User: A tryptophan sits on a strand of my target, the toxin MazF from Secundilactobacillus, where an antibody Fv is modelled to dock. What does this site want?
Target: MQTNDVVSQYVYFTQQSGGKTRPLLVVATNSDKYLVYKITSKYENKPEAIKDRYFPIEDWEAAGLNKPSYVDTYSGTMWLPTARMNKKIGHLTDNDILRFQQFLNQI
Starting Fv: VH: QVQLVQSGAEVKKPGASVKVSCRASGYNITKREMHWVRQAPGQGLEWMGWSDPKIGKTNYTQKFQGRVTLTTDTSINTAYMELSRLRPDDTAVYYCARPDMRFLSLIALDPWGQGTLVTVSS VL: QSVLTQPPSASGSPGQSVTISCTGTSNDFGEYNPVSWYQHHPGKAPKLMIYEVIFRPSGVPDRFSGSKSGNTASLTVSGLQAEDEADYYCNSKDKNGNIVFGGGTKLTVL

Predicted structure:
């Protein structure tokens, strides 16, 4: 698992049994934990005030995602157990790695 | 470079109010929330709350609810913290601080303002 | 009372290593909570030394390092220098997302 990998993780629902797999962008690993951003396709319904904190992944299909997707920098990073990682589904393109670094430098 | 410059020291009587300013340079303060932290003499750092002018939201610890008002004047890139009904135990250095923009940590504060000493005495 | 417990003091001789702990309860300071560390010289603003448990901001010497195991985070200062004498604070977030600071540790260089 490397920086800029796109992975999936099973996330439990808060109010009912079960859960769903969500895509995550890997920032770093440390021992049995890894630091991630959430990836979401839910952009259009966000308040306009926070939309500029969602980074659009331009080459989302090449990254292994199945729909237009965004890195959620509004919620920030989180540490998760690597044991909960479901699988690696892809990696950001060099184009999007550069674009993301520029995005982070601007906010 | 990114800097936060605060207003000068204040001496106040119990029951009064104080308003501390924090002027940002090198970035637009609407990009991130502004945090306020204080340190009383001989004590550690105490987080008071944050304001986010972009979304119009604030968050205070329960200790300060009803006494603290966090505002922003975006036309001059300046955040304000007003503390009312001052007591002698509000004597402290008050800091503004912004979250670190790398990896967007929600709790890592960099940079900090230089601090504003507020002394509350009769 | 601080939810995060730090030793009130620590000391070491020049060139040695010192480790400062920051311990919370599992309910308020879990294994996966973020941690930052600040150096605070009297009369100056706090300076961010470590963020997200292990990362150093640009300009912070690599003799400062962070780690976390369970509900205890650690700041290690190796190659101790006189200028490292300061107060050191950890912070994290509580279950409500509010920032919580540790009580602070005074590091003395002997």
């Amino acid at each position: 698992m490397q920086t800029n990998d796109v992975v999936s993780q099973y996330v439990y629902f808060t109010q009912q049994s079960g859960g769903k797999t969500r895509p995550l962008l890997v920032v770093a690993t440390n021992s049995d934990k890894y630091l991630v951003y959430k990836i979401t396709s839910k952009y259009e319904n966000k308040p306009e005030a926070i939309k500029d904190r969602y980074f659009p992944i331009e080459d989302w299909e090449a990254a292994g995602l199945n729909k237009p997707s965004y890195v959620d920098t509004y919620s920030g990073t989180m540490w998760l157990p690597t044991a909960r990682m479901n699988k690696k589904i892809g990696h950001l393109t060099d184009n999007d790695i550069l674009r993301f670094q520029q995005f982070l430098n601007q906010i | 470079q990114v800097q936060l410059v605060q207003s000068g020291a204040e001496v106040k009587k119990p029951g009064a109010s104080v308003k501390v300013s924090c002027r940002a340079s090198g970035y637009n303060i609407t990009k991130r929330e502004m945090h306020w932290v204080r340190q009383a003499p001989g004590q550690g750092l105490e987080w008071m709350g944050w304001s986010d002018p972009k979304i119009g939201k604030t968050n205070y610890t329960q200790k300060f609810q009803g006494r603290v008002t966090l505002t922003t004047d975006t036309s001059i890139n300046t955040a304000y913290m007003e503390l009312s009904r001052l007591r002698p135990d509000d004597t402290a250095v008050y800091y503004c601080a912004r979250p670190d923009m790398r990896f967007l940590s929600l709790i890592a504060l960099d940079p900090w303002g230089q601090g504003t000493l507020v002394t509350v005495s009769s | 009372q601080s939810v995060l417990t730090q030793p009130p003091s620590a000391s070491g001789s020049p060139g040695q290593s010192v480790t400062i702990s920051c311990t919370g309860t599992s309910n308020d300071f879990g294994e996966y909570n973020p941690v930052s560390w600040y150096q605070h010289h009297p009369g100056k603003a706090p300076k961010l030394m470590i963020y997200e448990v292990i990362f150093r901001p640009s300009g912070v010497p690599d003799r400062f390092s962070g780690s976390k195991s369970g509900n205890t985070a650690s700041l290690t200062v190796s190659g101790l220098q006189a200028e490292d004498e300061a107060d050191y604070y950890c912070n994290s977030k509580d279950k409500n997302g509010n920032i919580v600071f540790g009580g602070g540790t005074k590091l003395t260089v002997l």

Expert: That is Trp79, which faces the light chain, while the heavy chain meets Arg53 and the terminal Ile107. All structures and binding effects here come from computation, not experiment. H: and L: mark the antibody's heavy and light chains, each numbered sequentially, and unprefixed residues are the target's.

User: H:Leu106 rests against Gly76, and L:Glu31 forms a salt bridge with Lys33 near the like-charged Asp32. What does H:Leu106Ala/L:Glu31Tyr do?

Expert: It is predicted to bind far worse than the start, which remains the current lead. No reliable pose emerges. Losing the leucine's bulk or the glutamate's charge could be responsible.

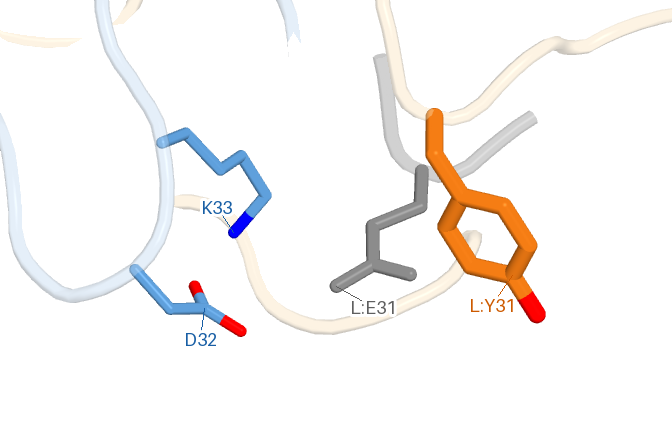
L:Glu31Tyr is overlaid on the earlier pose near Asp32 and Lys33, with the old side chain gray, the new one orange and target residues blue. The close-ups each come from a single predicted structure, whose polar contacts are dashed; the discussion ignores those that don't recur across predictions.

User: In CDR-H3, H:Leu104 touches Thr73. How about H:Leu104Tyr?

Expert: Predicted binding is about the same, so it is not kept. The tyrosine hydrogen-bonds to Arg53 and lies against Thr73, Gly76 and Ile107, but a wider reach brings no clear gain.

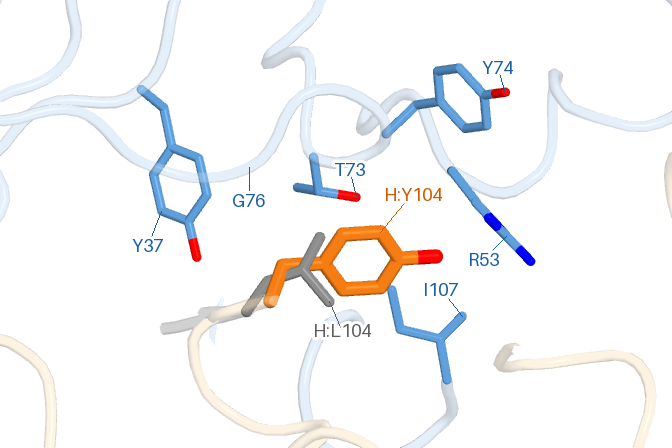
H:Leu104Tyr is shown with Arg53, Thr73, Gly76 and Ile107.

User: H:Lys31 in CDR-H1 makes a backbone hydrogen bond to Arg53. And H:Lys31His?

Expert: That mutation is expected to hurt, and is dropped. The backbone bond survives, so the contacts don't explain the loss.

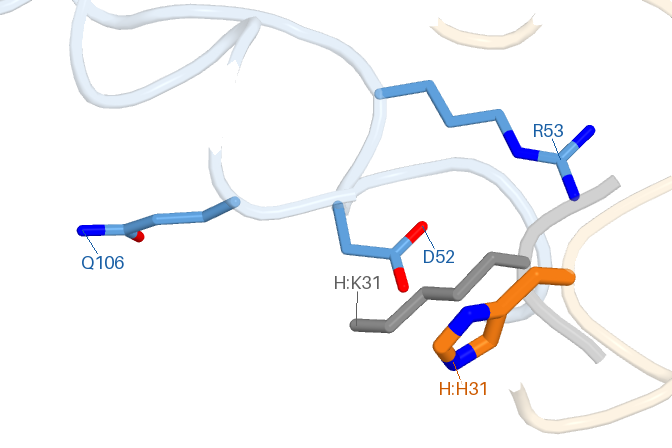
H:Lys31His is shown with Asp52, Arg53 and Gln106.

User: In CDR-L2, L:Glu52 touches Leu35 and hydrogen-bonds to Thr77 and Trp79, while L:Ile54 contacts Asn30 and Trp79. What about L:Glu52Leu/L:Ile54His?

Expert: The pair is predicted to bind much worse, with no dependable pose. Leucine's side chain cannot hydrogen-bond, and histidine is more polar than isoleucine, so either could upset the fit around Trp79.

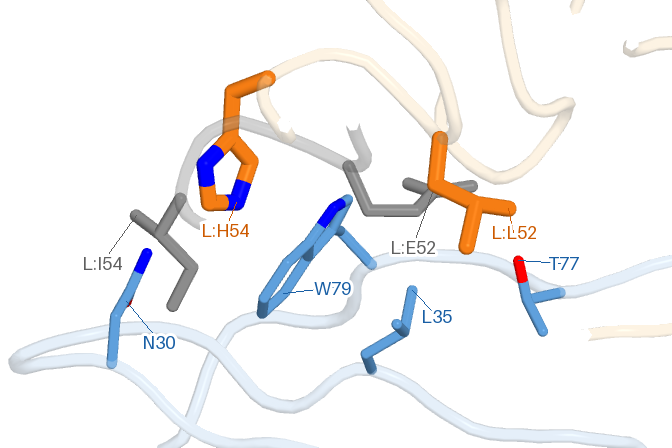
L:Glu52Leu/L:Ile54His is shown with Asn30, Leu35, Thr77 and Trp79.

User: H:Ile55 grazes Ala49, Ile50 and Tyr74, and L:Pro34 brushes Trp79. What happens with H:Ile55Leu/L:Pro34Arg?

Expert: Together they are expected to hurt badly, and the docking becomes uncertain. A long, charged arginine might crowd the Trp79 strand, though the leucine cannot be cleared of blame.

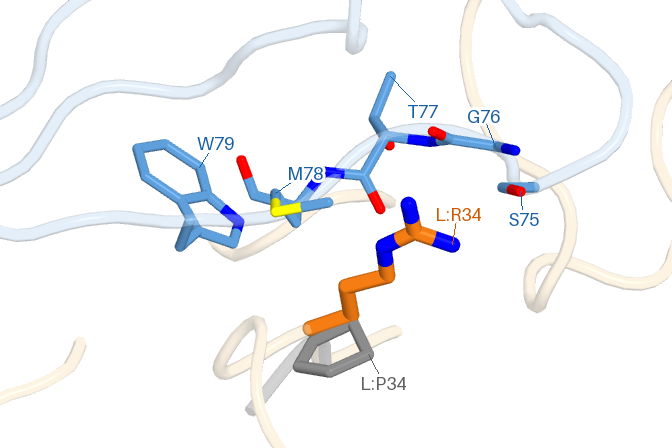
L:Pro34Arg is overlaid on the earlier pose beside Thr77, Met78 and Trp79.

User: L:Val53 in CDR-L2 leans on Trp79. What does L:Val53Ile do?

Expert: This design is predicted to bind better and becomes the current lead. Isoleucine stays on Trp79, where its extra carbon probably fills space against the indole ring. Elsewhere, H:Leu104 gains packing on Leu104 and Ile107, and L:Lys68 makes a backbone hydrogen bond to Lys33, while L:Glu31 stops packing on that lysine.

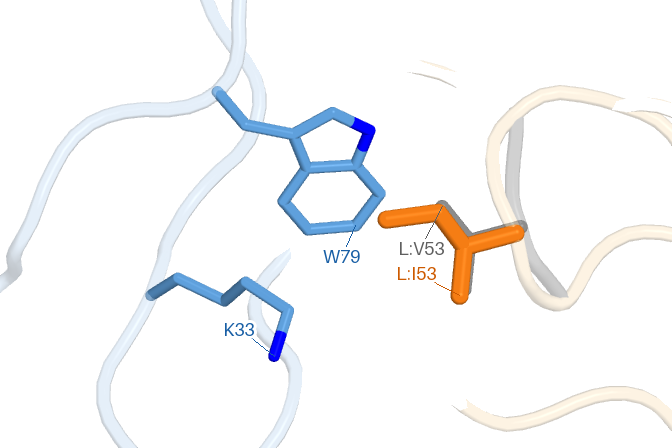
L:Val53Ile is shown with Lys33 and Trp79.

User: H:Leu106 now only skims Tyr74 and Ser75. How does H:Leu106Tyr fare?

Expert: It is predicted to bind worse, so leucine stays. The tyrosine hydrogen-bonds to the Tyr74 backbone, and H:Phe103 picks up Thr77. The ring may suit this loop poorly despite the added bond.

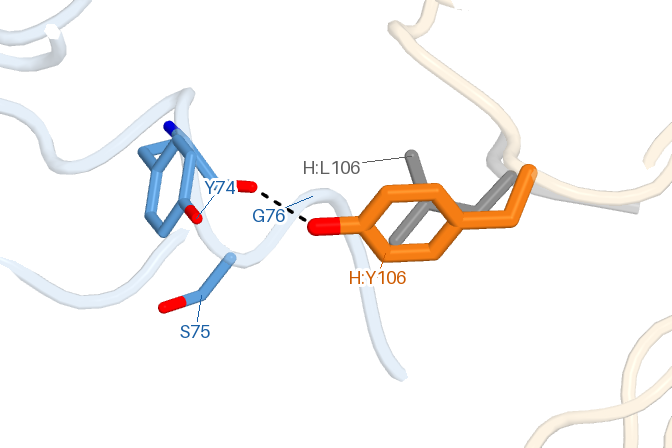
H:Leu106Tyr is shown with Tyr74, Ser75 and Gly76.

User: H:Leu104 currently contacts Tyr37, Thr73, Leu104 and Ile107. In CDR-L1, L:Tyr32 covers Lys33, Trp79, Leu80 and Pro81. What about H:Leu104Tyr/L:Tyr32Glu?

Expert: The combination is expected to help, and both mutations join L:Ile53 in the current lead. H:Tyr104 now nestles against Val27, Leu35, Tyr37 and Leu104, with a backbone hydrogen bond to Thr77, while L:Glu32 only grazes Trp79. H:Arg32 gains Ile107 and H:Arg102 gains Asn105, but H:Phe103 loses its hold on Val27 and Tyr37.

The ring plausibly suits this hydrophobic patch, and glutamate may complement nearby Lys33. Yet the tyrosine alone made no clear difference before L:Val53Ile, and the glutamate is untested alone, so neither gets sole credit.

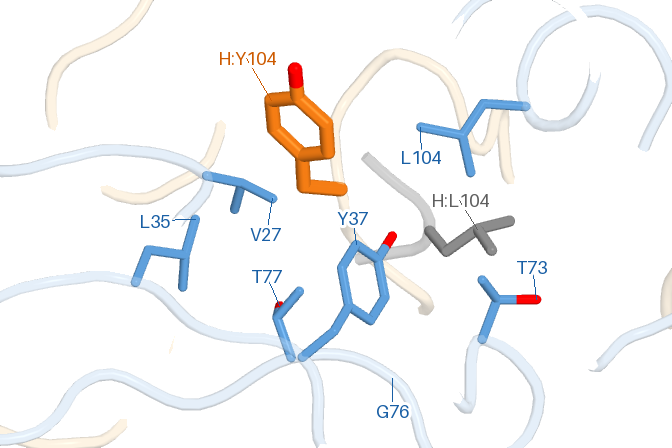
H:Leu104Tyr is shown with Val27, Leu35, Tyr37, Thr77 and Leu104.

User: H:Asp52 in CDR-H2 forms a salt bridge with Arg53. And H:Asp52Tyr?

Expert: No real change in binding is predicted, and aspartate stays. Tyrosine hydrogen-bonds to Arg53, while H:Lys31 loses its contacts with Arg53 and Ile107. A neutral polar partner can apparently stand in for the charge.

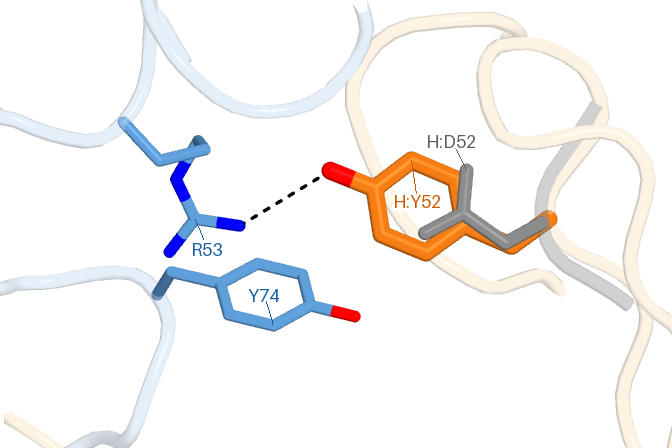
H:Asp52Tyr is shown with Arg53 and Tyr74.

User: H:Thr30 makes a backbone hydrogen bond to Arg53. What does H:Thr30Ile do?

Expert: It is expected neither to help nor to hurt, and is not kept. Isoleucine has no lasting target contact. H:Lys31 lets go of Ile107, but H:Arg32 hydrogen-bonds to that residue's backbone, perhaps compensating.

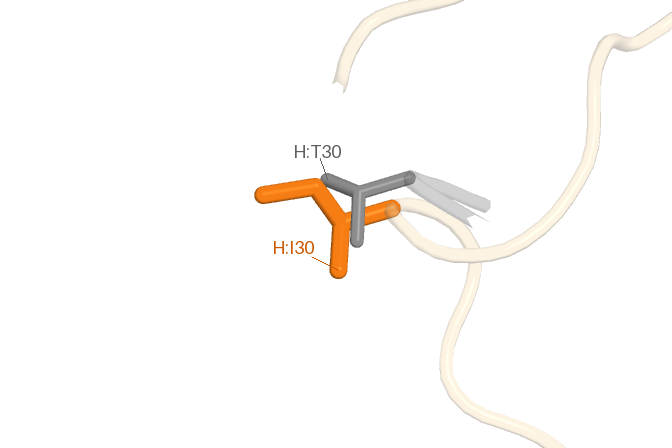
H:Thr30Ile is shown with no target residue near enough to draw.

User: L:Glu52 touches Leu35 and hydrogen-bonds to Trp79. How about L:Glu52Asp?

Expert: This design is predicted to bind far worse, and no convincing pose is found. Aspartate keeps the charge but is one carbon shorter, so reach probably matters. The earlier pair containing leucine here also fits a need for a long hydrogen-bonding side chain.

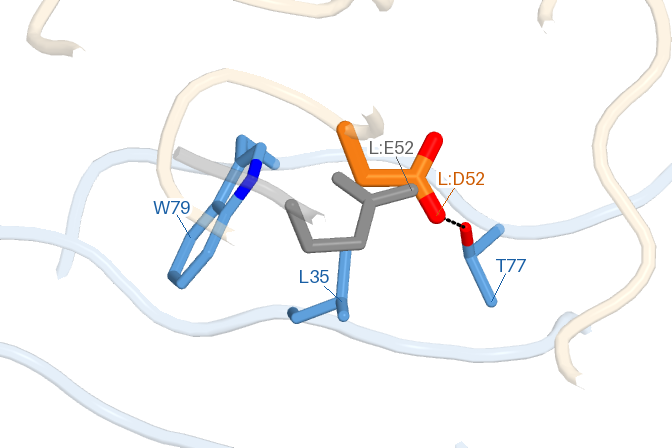
L:Glu52Asp is shown with Leu35, Thr77 and Trp79.

User: H:Tyr104 sits against Val27, Leu35, Tyr37 and Leu104 with its backbone bond to Thr77, and H:Leu106 lies on Gly76. What about H:Tyr104Asn/H:Leu106Thr?

Expert: These mutations are expected to hurt greatly. The pose shifts: asparagine touches Thr73 and bonds to its backbone, while threonine finds no steady partner. The H:Asp52 salt bridge and the CDR-H1 packing on Ile107 disappear. Small polar residues probably cannot replace the hydrophobic bulk, though the two effects cannot be separated.

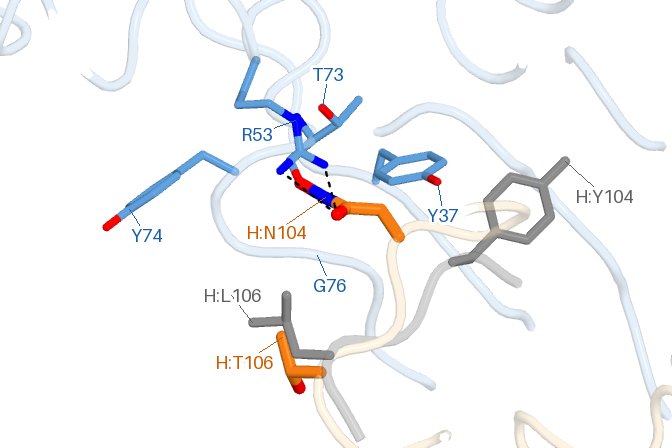
H:Tyr104Asn/H:Leu106Thr is shown near Tyr37, Thr73 and Gly76, with the old binder overlaid on the new pose.

User: L:Lys93 in CDR-L3 has no consistent contact with the target. What happens with L:Lys93Gln?

Expert: It is predicted to bind much worse, leaving no trustworthy pose. Target contacts offer no explanation, but the lysine may support the surrounding loops.

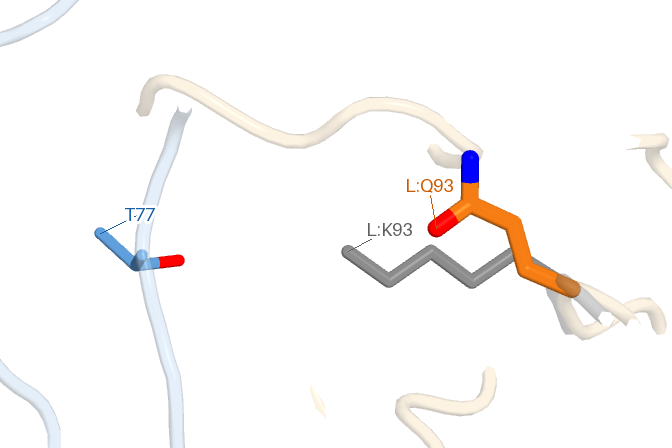
L:Lys93Gln is overlaid on the earlier pose near Thr77.

User: H:Arg98, at the base of CDR-H3, just brushes Ile107. And H:Arg98Leu?

Expert: Leucine is expected to hurt severely. It makes no stable target contact, H:Lys31 and H:Arg32 lose Ile107, and H:Arg102 loses Asn105. New packing by H:Tyr104 on Arg53 and L:Glu32 on Trp79 does not compensate. Arginine here often braces CDR-H3, so the loops may have lost support.

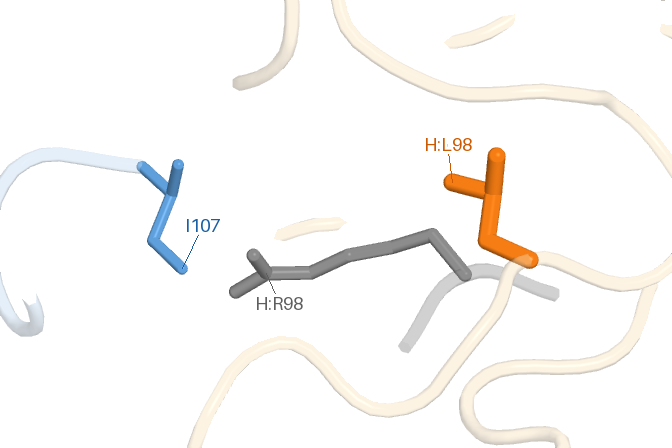
H:Arg98Leu is shown with Ile107.

User: Back at H:Thr30, with its backbone bond to Arg53, what does H:Thr30Ala do?

Expert: The design is predicted to bind far worse. Alanine has no steady target contact, and H:Lys31 loses Ile107. Isoleucine had the same losses without the penalty, so they cannot be the whole reason. Threonine and isoleucine both branch at the beta carbon, which may help shape CDR-H1.

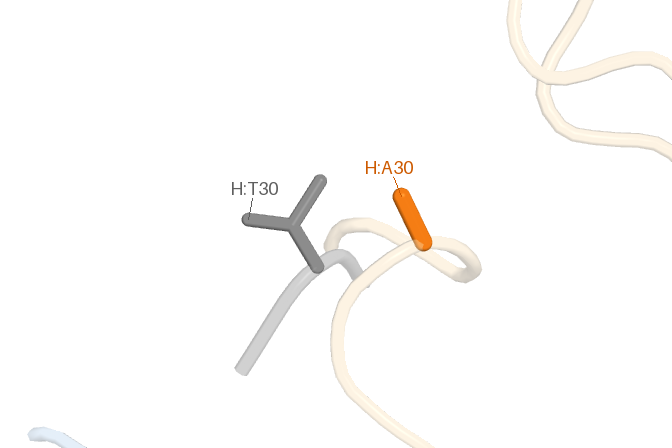
H:Thr30Ala is shown with no target residue within drawing range.

User: L:Pro34 now has no lasting target contact. How about L:Pro34Gly?

Expert: This mutation is expected to help and is carried into the current lead. Glycine itself hardly meets Trp79, but L:Glu31 gains a backbone hydrogen bond to Lys33, and L:Glu32 pairs backbone to backbone with Trp79. A small, flexible residue probably lets CDR-L1 settle against the strand, which may be harder with proline or arginine.

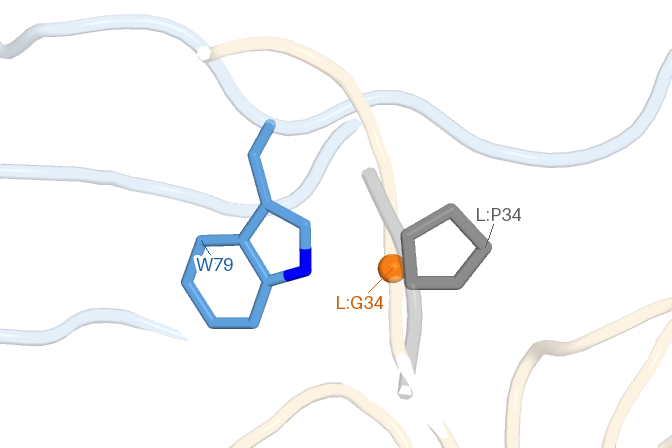
L:Pro34Gly is shown with Trp79.

User: H:Ile55 in CDR-H2 rests on Ala49 and Ile50. What about H:Ile55Val?

Expert: It is predicted to bind about as well, so isoleucine stays. Valine keeps Ile50 and loses Ala49, suggesting that the latter contact adds little.

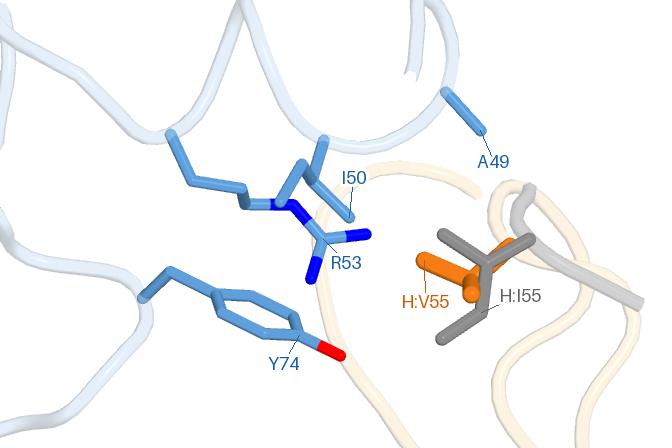
H:Ile55Val is shown with Ala49, Ile50, Arg53 and Tyr74.

User: Which design comes out best overall?

Expert: The one carrying H:Leu104Tyr/L:Tyr32Glu/L:Pro34Gly/L:Val53Ile. It is predicted to bind far better than the start, with a confidently modelled interface.
Final Fv: VH: QVQLVQSGAEVKKPGASVKVSCRASGYNITKREMHWVRQAPGQGLEWMGWSDPKIGKTNYTQKFQGRVTLTTDTSINTAYMELSRLRPDDTAVYYCARPDMRFYSLIALDPWGQGTLVTVSS VL: QSVLTQPPSASGSPGQSVTISCTGTSNDFGEENGVSWYQHHPGKAPKLMIYEIIFRPSGVPDRFSGSKSGNTASLTVSGLQAEDEADYYCNSKDKNGNIVFGGGTKLTVL

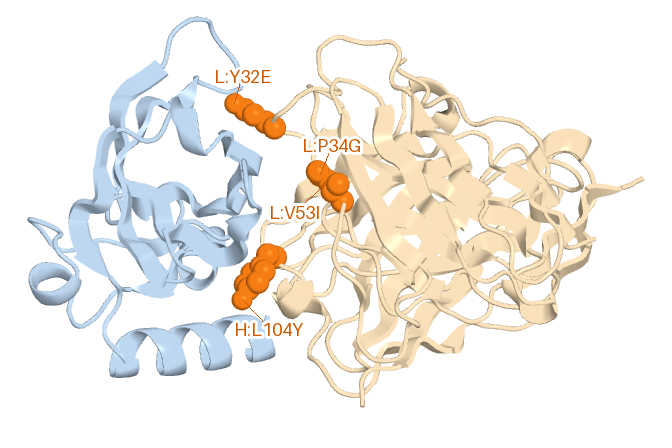
The final complex shows the target in pale blue, the binder in pale orange and the side chains that differ from the start as orange spheres.

User: So what does this target want from a binder?

Expert: The predictions favor surrounding Trp79 with a long hydrogen-bonding glutamate at L:52 and hydrophobic side chains, isoleucine at L:53 and phenylalanine at L:55. Glycine at L:34 appears to let the CDR-L1 backbone bond to Lys33 and Trp79.

In CDR-H3, they favor a large, mostly nonpolar residue at H:104, with tyrosine against Val27, Tyr37 and Leu104 in the company of L:Glu32, and leucine at H:106 over Gly76. Around Arg53, they favor lysine at H:31 and accept a beta-branched residue at H:30 and either aspartate or tyrosine at H:52. Isoleucine or valine at H:55 covers Ile50.

They argue against shortening L:Glu52, alanine at H:30, tyrosine at H:106, and small polar residues at H:104 and H:106 together. They also favor keeping H:Arg98 and L:Lys93, whose replacement is expected to hurt badly although they scarcely meet the target.